# Reshaping a minibinder against a bacterial PIN domain

A tyrosine stands out on this bacterial PIN domain-containing protein, its aromatic ring offered from a helix that also carries an arginine. Nearby lie a loop with a proline and a phenylalanine just beyond it, and another helix lined with valine, isoleucine and leucine. A 64-residue minibinder was modelled across this site and mutated step by step, each variant being built on the best design so far, the baseline. All structures and binding changes here came from computation, not experiment.

Target sequence: MSYLLDTHVFLWALSNPDRIRSEIRALILNPLYPVFISAISAVEISIKQTLGKLQAPNNLEQEIEKRGFQTLALEYRHGARLRHLPNHHQDPFDRLLLAQALEESLTLITHDKKLTSYSAKVLLT

Starting binder: SSELKKRAPRAFIRFVRRQEKKGGEESDFKLVRFVNRFPELMKRIENGEDDEAAEALIEFFESN

Here is the predicted structure of the unmutated complex.
């Protein structure tokens, strides 16, 4: 019962929570369920914001803390997990997030339907 | 510099895709190492610090 948000769901939780399904929004607001934000998301935001493809608040660590979310560091074992994933999706950040979720036994919350083909531990919102 | 600021993310994305495609233990290690280091690179570029070191790392991404 621990969750990892993909980058877009994290940004929705900050700025557009109504875009998250109400039952999933209730899960991520419940203090009994740990919710993680990956270091991979910080890198993705930095890249896409610099390229003009995404807008995000400047103080992501403070926003994570305010919501009771936890940060999750990227470790070698997360990268090694990629070898066991089918190559169904071309976005390397989404594949890294999925690999990290599987290795850490987290449920990945995503709006990307393509990721549900990898595992039952993907929750579509 | 403005040029490095745009060049670095593009070079890094291509580098990540090449490592993912190659696969294997060396590529897994490079992926994790440089995903973890990328935010520091961007801070250095944004602050105008040590452009020569930043440019060298970007060239590494472009050739690996």
């Amino acid at each position: 019962m621990s969750y990892l948000l993909d980058t877009h769901v994290f940004l929705w939780a900050l700025s557009n929570p109504d875009r998250i399904r109400s039952e999933i929004r209730a899960l991520i607001l419940n203090p009994l369920y740990p919710v993680f934000i990956s270091a991979i998301s910080a890198v993705e935001i930095s890249i896409k914001q610099t390229l003009g493809k995404l807008q995000a608040p400047n103080n992501l660590e403070q926003e994570i803390e305010k919501r009771g979310f936890q940060t999750l560091a990227l470790e070698y074992r997360h990268g090694a997990r990629l070898r066991h994933l089918p190559n169904h999706h071309q976005d390397p950040f989404d594949r890294l997030l999925l690999a990290q979720a599987l290795e850490e036994s987290l449920t990945l919350i995503t709006h990307d339907k393509k990721l549900t083909s990898y595992s039952a531990k993907v929750l579509l919102t | 510099s403005s040029e490095l600021k745009k060049r670095a993310p593009r070079a890094f994305i291509r580098f990540v895709r090449r490592q993912e495609k190659k696969g294997g233990e060396e590529s897994d290690f490079k992926l994790v190492r440089f995903v973890n280091r990328f935010p520091e690179l961007m801070k250095r570029i944004e602050n105008g610090e040590d452009d020569e070191a930043a440019e060298a790392l970007i060239e590494f991404f472009e050739s690996n």

## Asp28Leu + Pro39Leu

Both mutations fell in the binder's second helix. Asp28 formed a salt bridge with the target's Arg83 and touched Tyr76, Gly79 and Ala80, while Pro39 rested against the target's Val43.

Predicted binding was much weaker. Leu28 lay against the target's Gly79, Leu82 and Arg83, and Leu39 reached Ala42 as well as Val43. The binder's Phe12 and Ile13 both slipped off the target's Ile47. Losing the charge pair may have hurt, but this variant could not separate the two mutations.

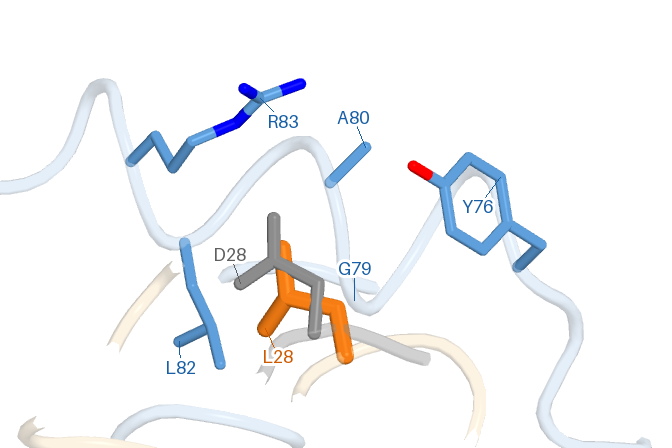
Asp28Leu beside the target's Tyr76, Gly79, Leu82 and Arg83, with the old side chain in gray, the new one in orange and target residues in blue. Only one of the repeated predictions is pictured each time, with dashes for its possible hydrogen bonds; the text follows the consensus of the predictions, so the two can differ.

## Glu25Ile + Val32Ile

In the same helix, Glu25 only grazed the target's Tyr76 and Arg83, whereas Val32 sat against Leu74, Glu75 and Tyr76.

The modelled interface deteriorated sharply, and the binder could no longer be placed reliably. One mutation removed a negative charge near an arginine and the other added bulk at a contact, so either might have contributed.

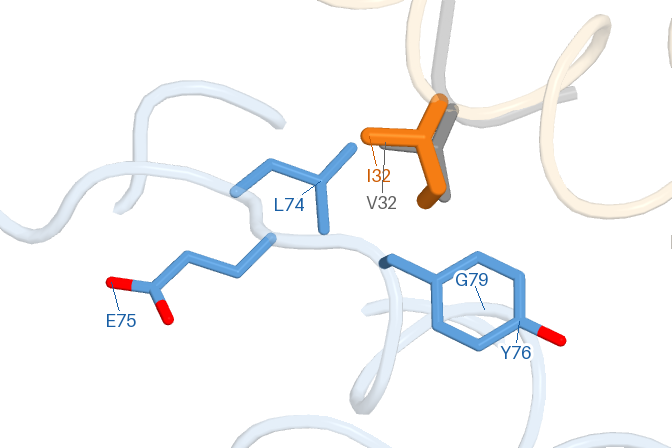
Val32Ile with the target's Leu74, Glu75, Tyr76 and Gly79.

## Pro39Leu

Here the binder's Pro39, which touched the target's Val43, was replaced alone.

Predicted binding was essentially unchanged, and the starting design remained the baseline. Leu39 again added the target's Ala42, while other contacts were reshuffled. This cast suspicion on Asp28Leu, or on the combination, for the earlier loss.

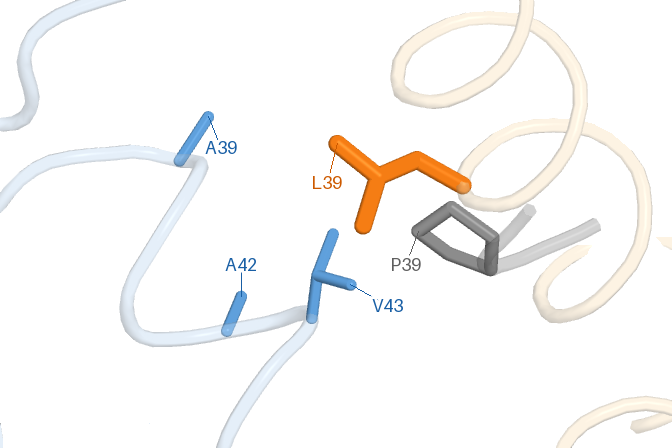
Pro39Leu near the target's Ala39, Ala42 and Val43.

## Phe38His

The binder's Phe38, in the second helix, leaned on the target's Val43 and Ile47.

Histidine made a far poorer predicted binder, with no dependable binding mode. Its ring is smaller and more polar, and these aliphatic neighbors offer no hydrogen-bonding side chains to repay the cost of shedding water.

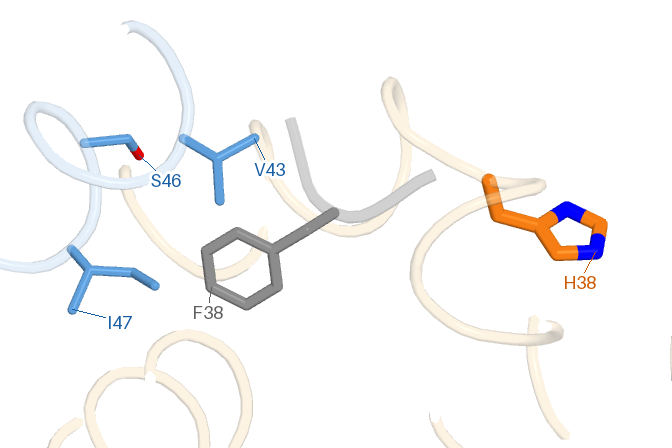
Phe38His, laid onto the earlier design's pose, by the target's Val43, Ser46 and Ile47.

## Ile13Leu + Val35Leu

Ile13, in the binder's first helix, touched the target's Ile47. Val35, in the second, touched Leu74.

The modelled interface improved, and this variant became the baseline. Leu13 kept Ile47 and added the target's Phe93, while Leu35 kept Leu74 and added Val43, which the binder's Phe38 gave up. Leucine branches farther from the backbone and suits helices better than either old residue. Better reach and steadier helices are both plausible explanations, though neither mutation was tested alone.

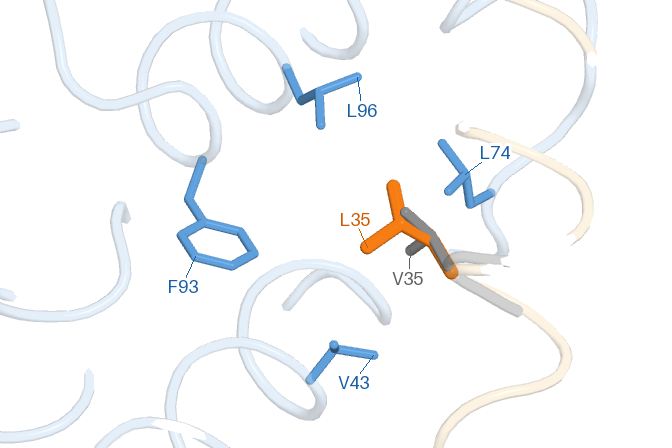
Val35Leu among the target's Val43, Leu74, Phe93 and Leu96.

## Asp28Tyr

In the new baseline, the binder's Asp28 still paired with the target's Arg83 and touched Gly79 and Ala80.

Tyrosine was computed to be strongly unfavorable. The binder shifted on the target, the salt bridge vanished, and Tyr28 was left touching Leu82. The rigid ring was probably too bulky for this spot, and the lost charge pair may have added to the cost.

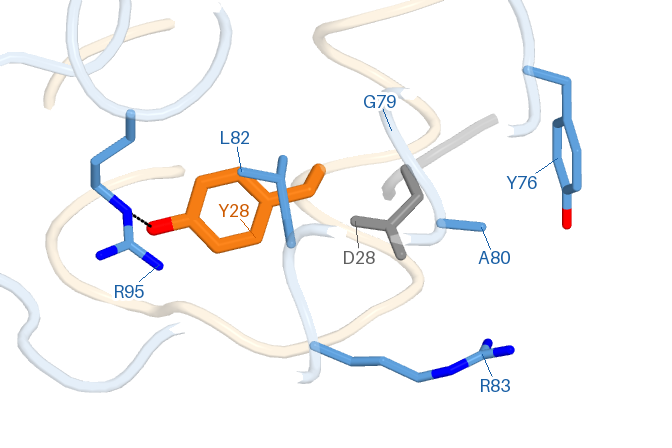
Asp28Tyr with the target's Tyr76, Gly79, Leu82, Arg83 and Arg95.

## Glu20His

Late in the binder's first helix, Glu20 lay against the target's Pro92 and made a salt bridge with Arg95.

The mutation was predicted to strengthen binding and was carried forward. His20 stayed against both residues and formed a hydrogen bond to the backbone of the target's Gln90. A ring that can cover a proline while also bonding to a loop apparently suited this spot better than the charge did.

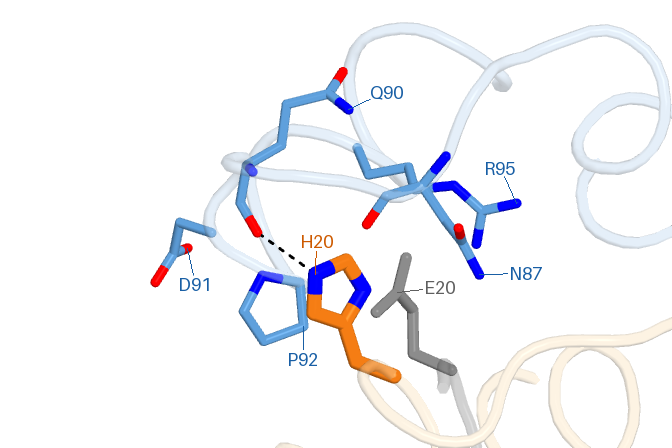
Glu20His beside the target's Asn87, Gln90, Asp91, Pro92 and Arg95.

## Lys22Arg + Glu46Arg

Neither Lys22, in the binder's first helix, nor Glu46, in its second, made lasting contact with the target.

The modelled interface was about as good as before, so the baseline stayed. The arginines found no steady partners either. The binder's His20 picked up hydrogen bonds to the target's Asn87, without evident benefit. Extra positive charge away from the interface seemed to matter little.

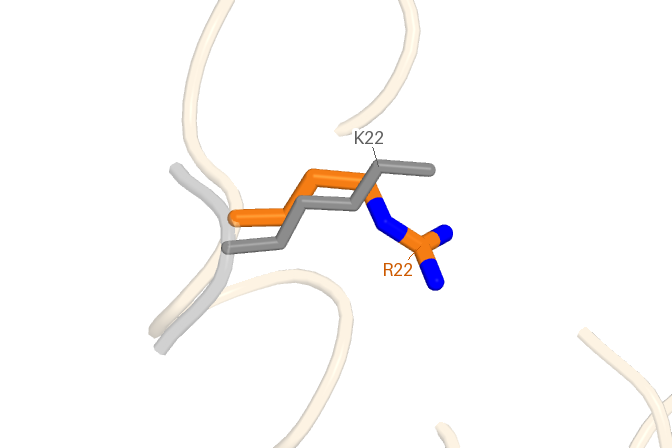
Lys22Arg, with no target residue close enough to be drawn.

## Phe29Asn

The binder's Phe29, in the second helix, lay against the target's Tyr76 and Ala80.

Predicted binding became far weaker, and the complex had no trustworthy arrangement. A small, polar asparagine cannot cover a tyrosine as another aromatic ring can, which suggests that this contact helped hold the binder in place.

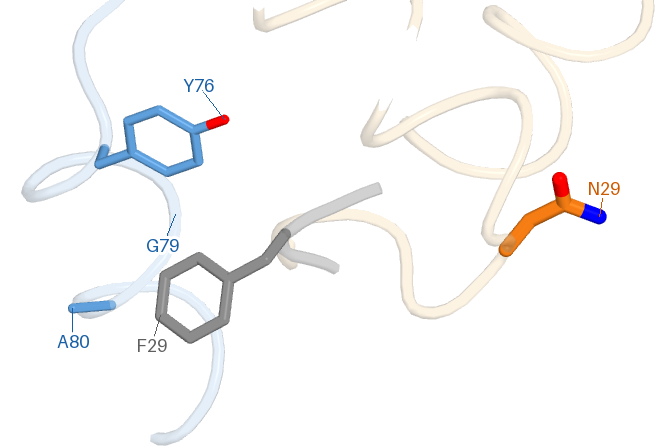
Phe29Asn, laid onto the earlier design's pose, near the target's Tyr76, Gly79 and Ala80.

## Pro9Ala

Pro9, in the binder's first helix, nestled against the target's Ile47, Thr50 and Leu51.

Alanine gave a better predicted binder and joined the baseline. It kept the same neighbors, while the binder's Phe38 regained the target's Val43 and Met42 reached Thr50. Unlike proline, alanine has a backbone amide hydrogen for helical bonding, so a more regular helix or a closer fit may explain the gain.

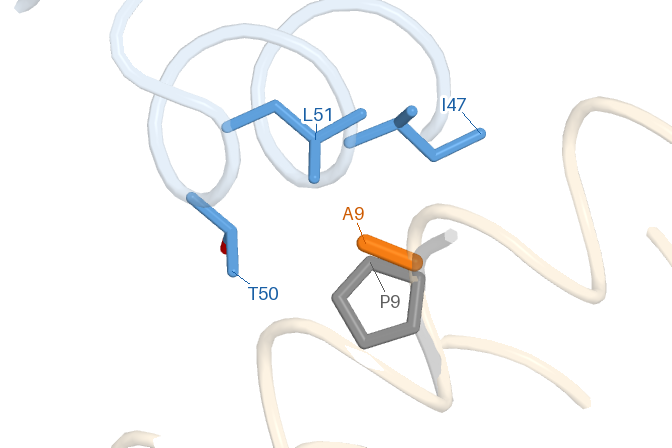
Pro9Ala against the target's Ile47, Thr50 and Leu51.

## Asp28Leu

By now the binder's Asp28 touched only the target's Leu82, and Glu25 had taken over the salt bridge with Arg83.

Leucine left predicted binding about where it was and was not kept. Leu28 touched Leu82 and Arg83, and the binder's Leu31 reached the target's Leu96. The contrast with the first variant may reflect the setting, since this time Asp28 had no charge pair to lose.

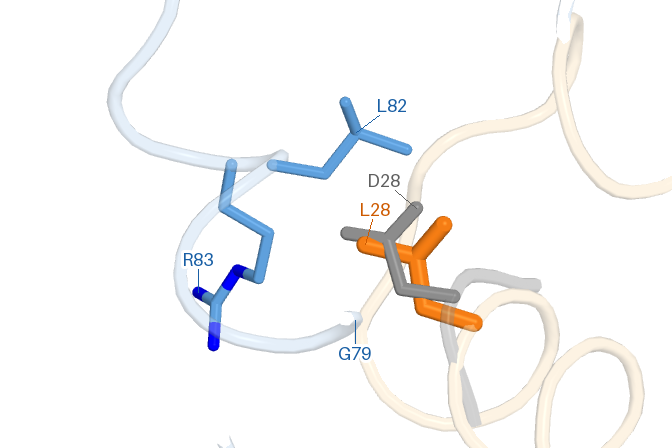
Asp28Leu with the target's Gly79, Leu82 and Arg83.

## Phe12Ala + Asp28Thr

Phe12, in the binder's first helix, covered the target's Val43 and Ile47, and Asp28 touched Leu82.

Together the mutations were computed to be unfavorable. Ala12 retained only Ile47, Thr28 lay against the target's Tyr76 and Gly79, and the binder's Glu25 lost its salt bridge. Stripping a large ring from the hydrophobic patch is a likely cause, though threonine's share remained unknown.

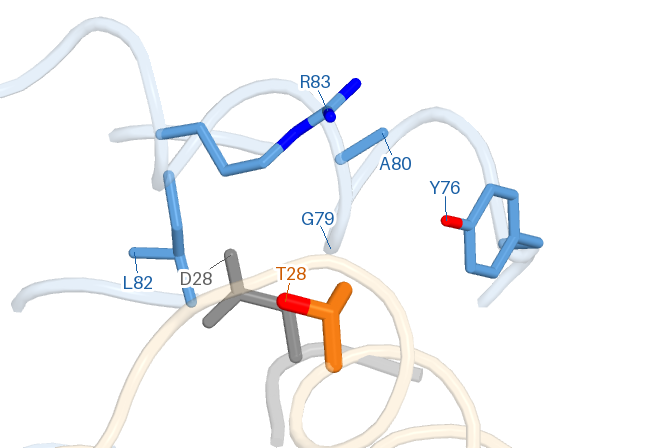
Asp28Thr by the target's Tyr76, Gly79, Ala80, Leu82 and Arg83.

## Asp28Ala

This mutation trimmed the binder's Asp28, still beside the target's Leu82, to a methyl group.

It was computed to be roughly neutral, and aspartate stayed. Ala28 touched the target's Gly79 instead. With alanine and leucine both tolerated, this side chain apparently contributed little in the current baseline.

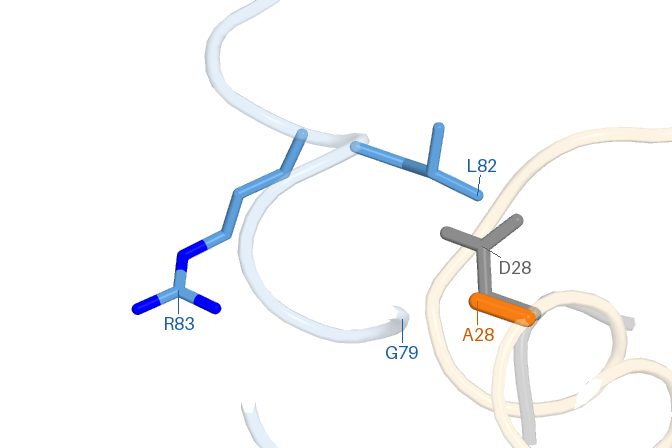
Asp28Ala near the target's Gly79, Leu82 and Arg83.

## Asn36Trp

In the binder's second helix, Asn36 made a hydrogen bond to the backbone of the target's Leu74.

The modelled interface deteriorated. Trp36 made no consistent contact with the target, the binder's Phe38 traded Val43 for Ser46, and Glu25 lost its salt bridge. A well-placed polar link had seemingly been exchanged for a ring with nothing to cover.

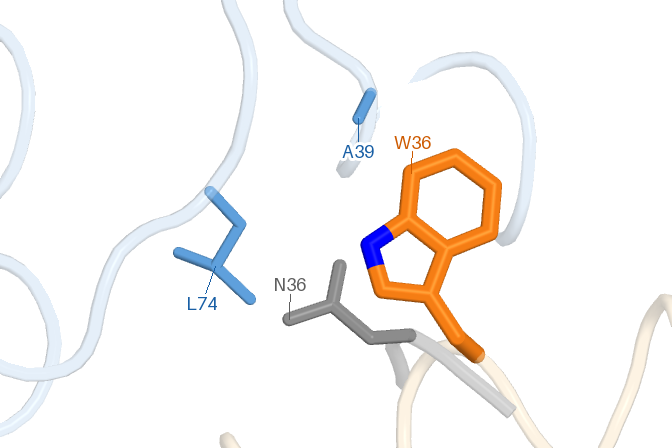
Asn36Trp with the target's Ala39 and Leu74.

## Val32Ala + Met42Gln

The binder's Val32 sat against the target's Leu74, Glu75 and Tyr76, and Met42, farther along the second helix, touched Thr50.

This was a much poorer predicted binder, for which no convincing placement emerged. Both mutations removed hydrophobic surface, one by shrinking a side chain and the other by making it polar, so the blame could not be assigned.

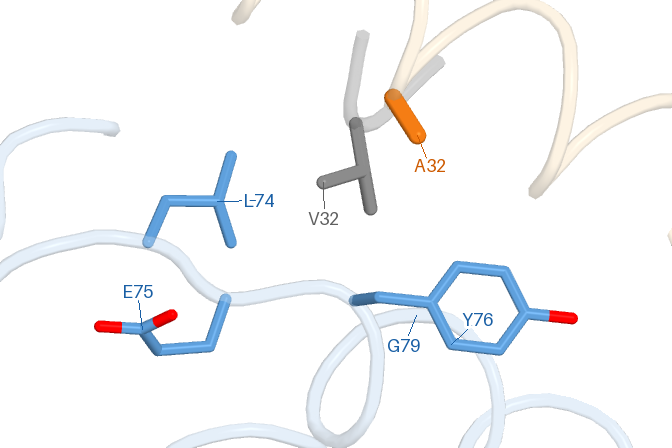
Val32Ala, laid onto the earlier design's pose, by the target's Leu74, Glu75, Tyr76 and Gly79.

## Val32Ile

The binder's Val32, bordered by the target's Leu74, Glu75 and Tyr76, grew by one carbon.

Predicted binding hardly moved, and valine was retained. Ile32 kept Leu74 and Tyr76 and exchanged Glu75 for Gly79, while the binder's Glu25 lost its salt bridge. This tolerance pointed toward Glu25Ile in the earlier pairing, although the baseline had changed since, and losing the bridge here carried no clear cost.

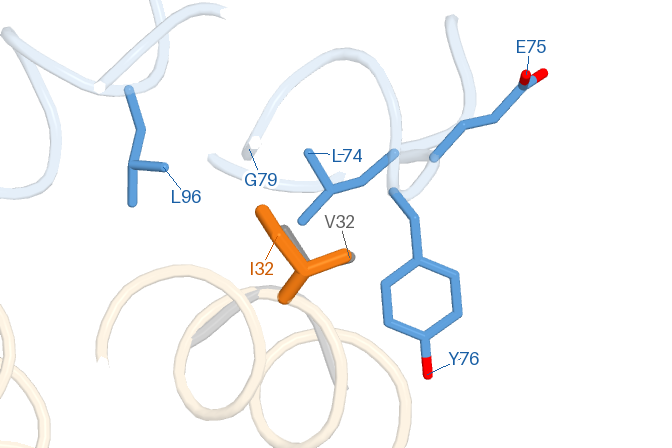
Val32Ile among the target's Leu74, Glu75, Tyr76, Gly79 and Leu96.

## Lys5Leu + Val32Lys

Lys5, in the binder's first helix, just brushed the target's Thr50. Val32 had its usual neighbors, Leu74, Glu75 and Tyr76.

The pair was predicted to weaken binding greatly. Leu5 settled against Thr50 and Lys32 kept valine's neighbors, but formed no salt bridge with Glu75. The binder's Ala9 lost the target's Ile47, Phe38 lost Val43, and Glu25 lost Arg83. Partly burying an unpaired charge is a plausible cause, though Lys5Leu could not be ruled out.

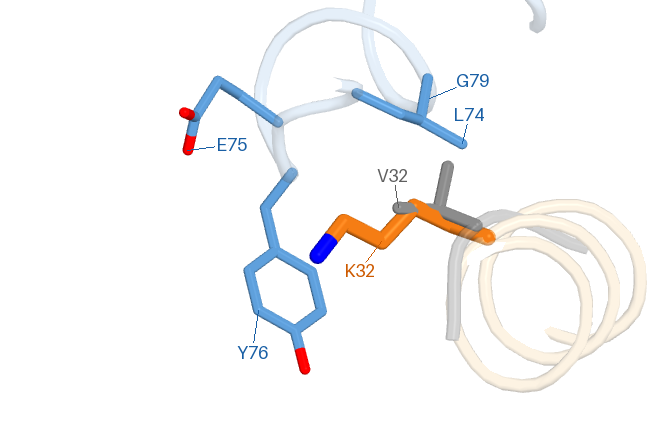
Val32Lys with the target's Leu74, Glu75, Tyr76 and Gly79.

## What this target wants from a binder

The best design carried Pro9Ala + Ile13Leu + Glu20His + Val35Leu. It was a far better predicted binder than the start, and its interface was modelled with confidence.

Final binder: SSELKKRAARAFLRFVRRQHKKGGEESDFKLVRFLNRFPELMKRIENGEDDEAAEALIEFFESN

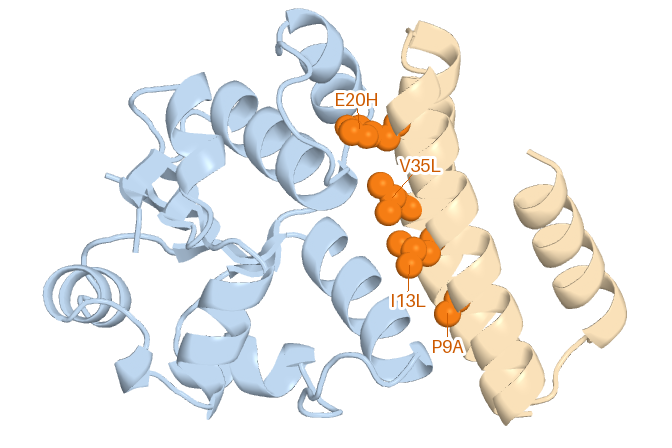
The final complex, with the target in pale blue, the binder in pale orange and side chains that differ from the start as orange spheres.

The predictions favored hydrophobic cover for the target's Val43, Ile47, Leu74 and Phe93. In the binder, that meant a small alanine at position 9, phenylalanine at 38 and probably at 12, and leucines at 13 and 35, which were favored as a pair. Around the target's Tyr76, they favored an aromatic ring at binder position 29 and valine or isoleucine at 32.

The useful polar contacts appeared to be precisely placed ones: the binder's Asn36 at the backbone of the target's Leu74, and His20 beside Pro92 and Arg95. An acidic binder residue near the target's Arg83 may help, but the evidence was mixed.

The predictions argued against polar replacements for the binder's Phe29 and Phe38, bulky rings at positions 28 and 36 and, less certainly, alanine or lysine at 32. Added positive charge away from the interface brought no predicted gain.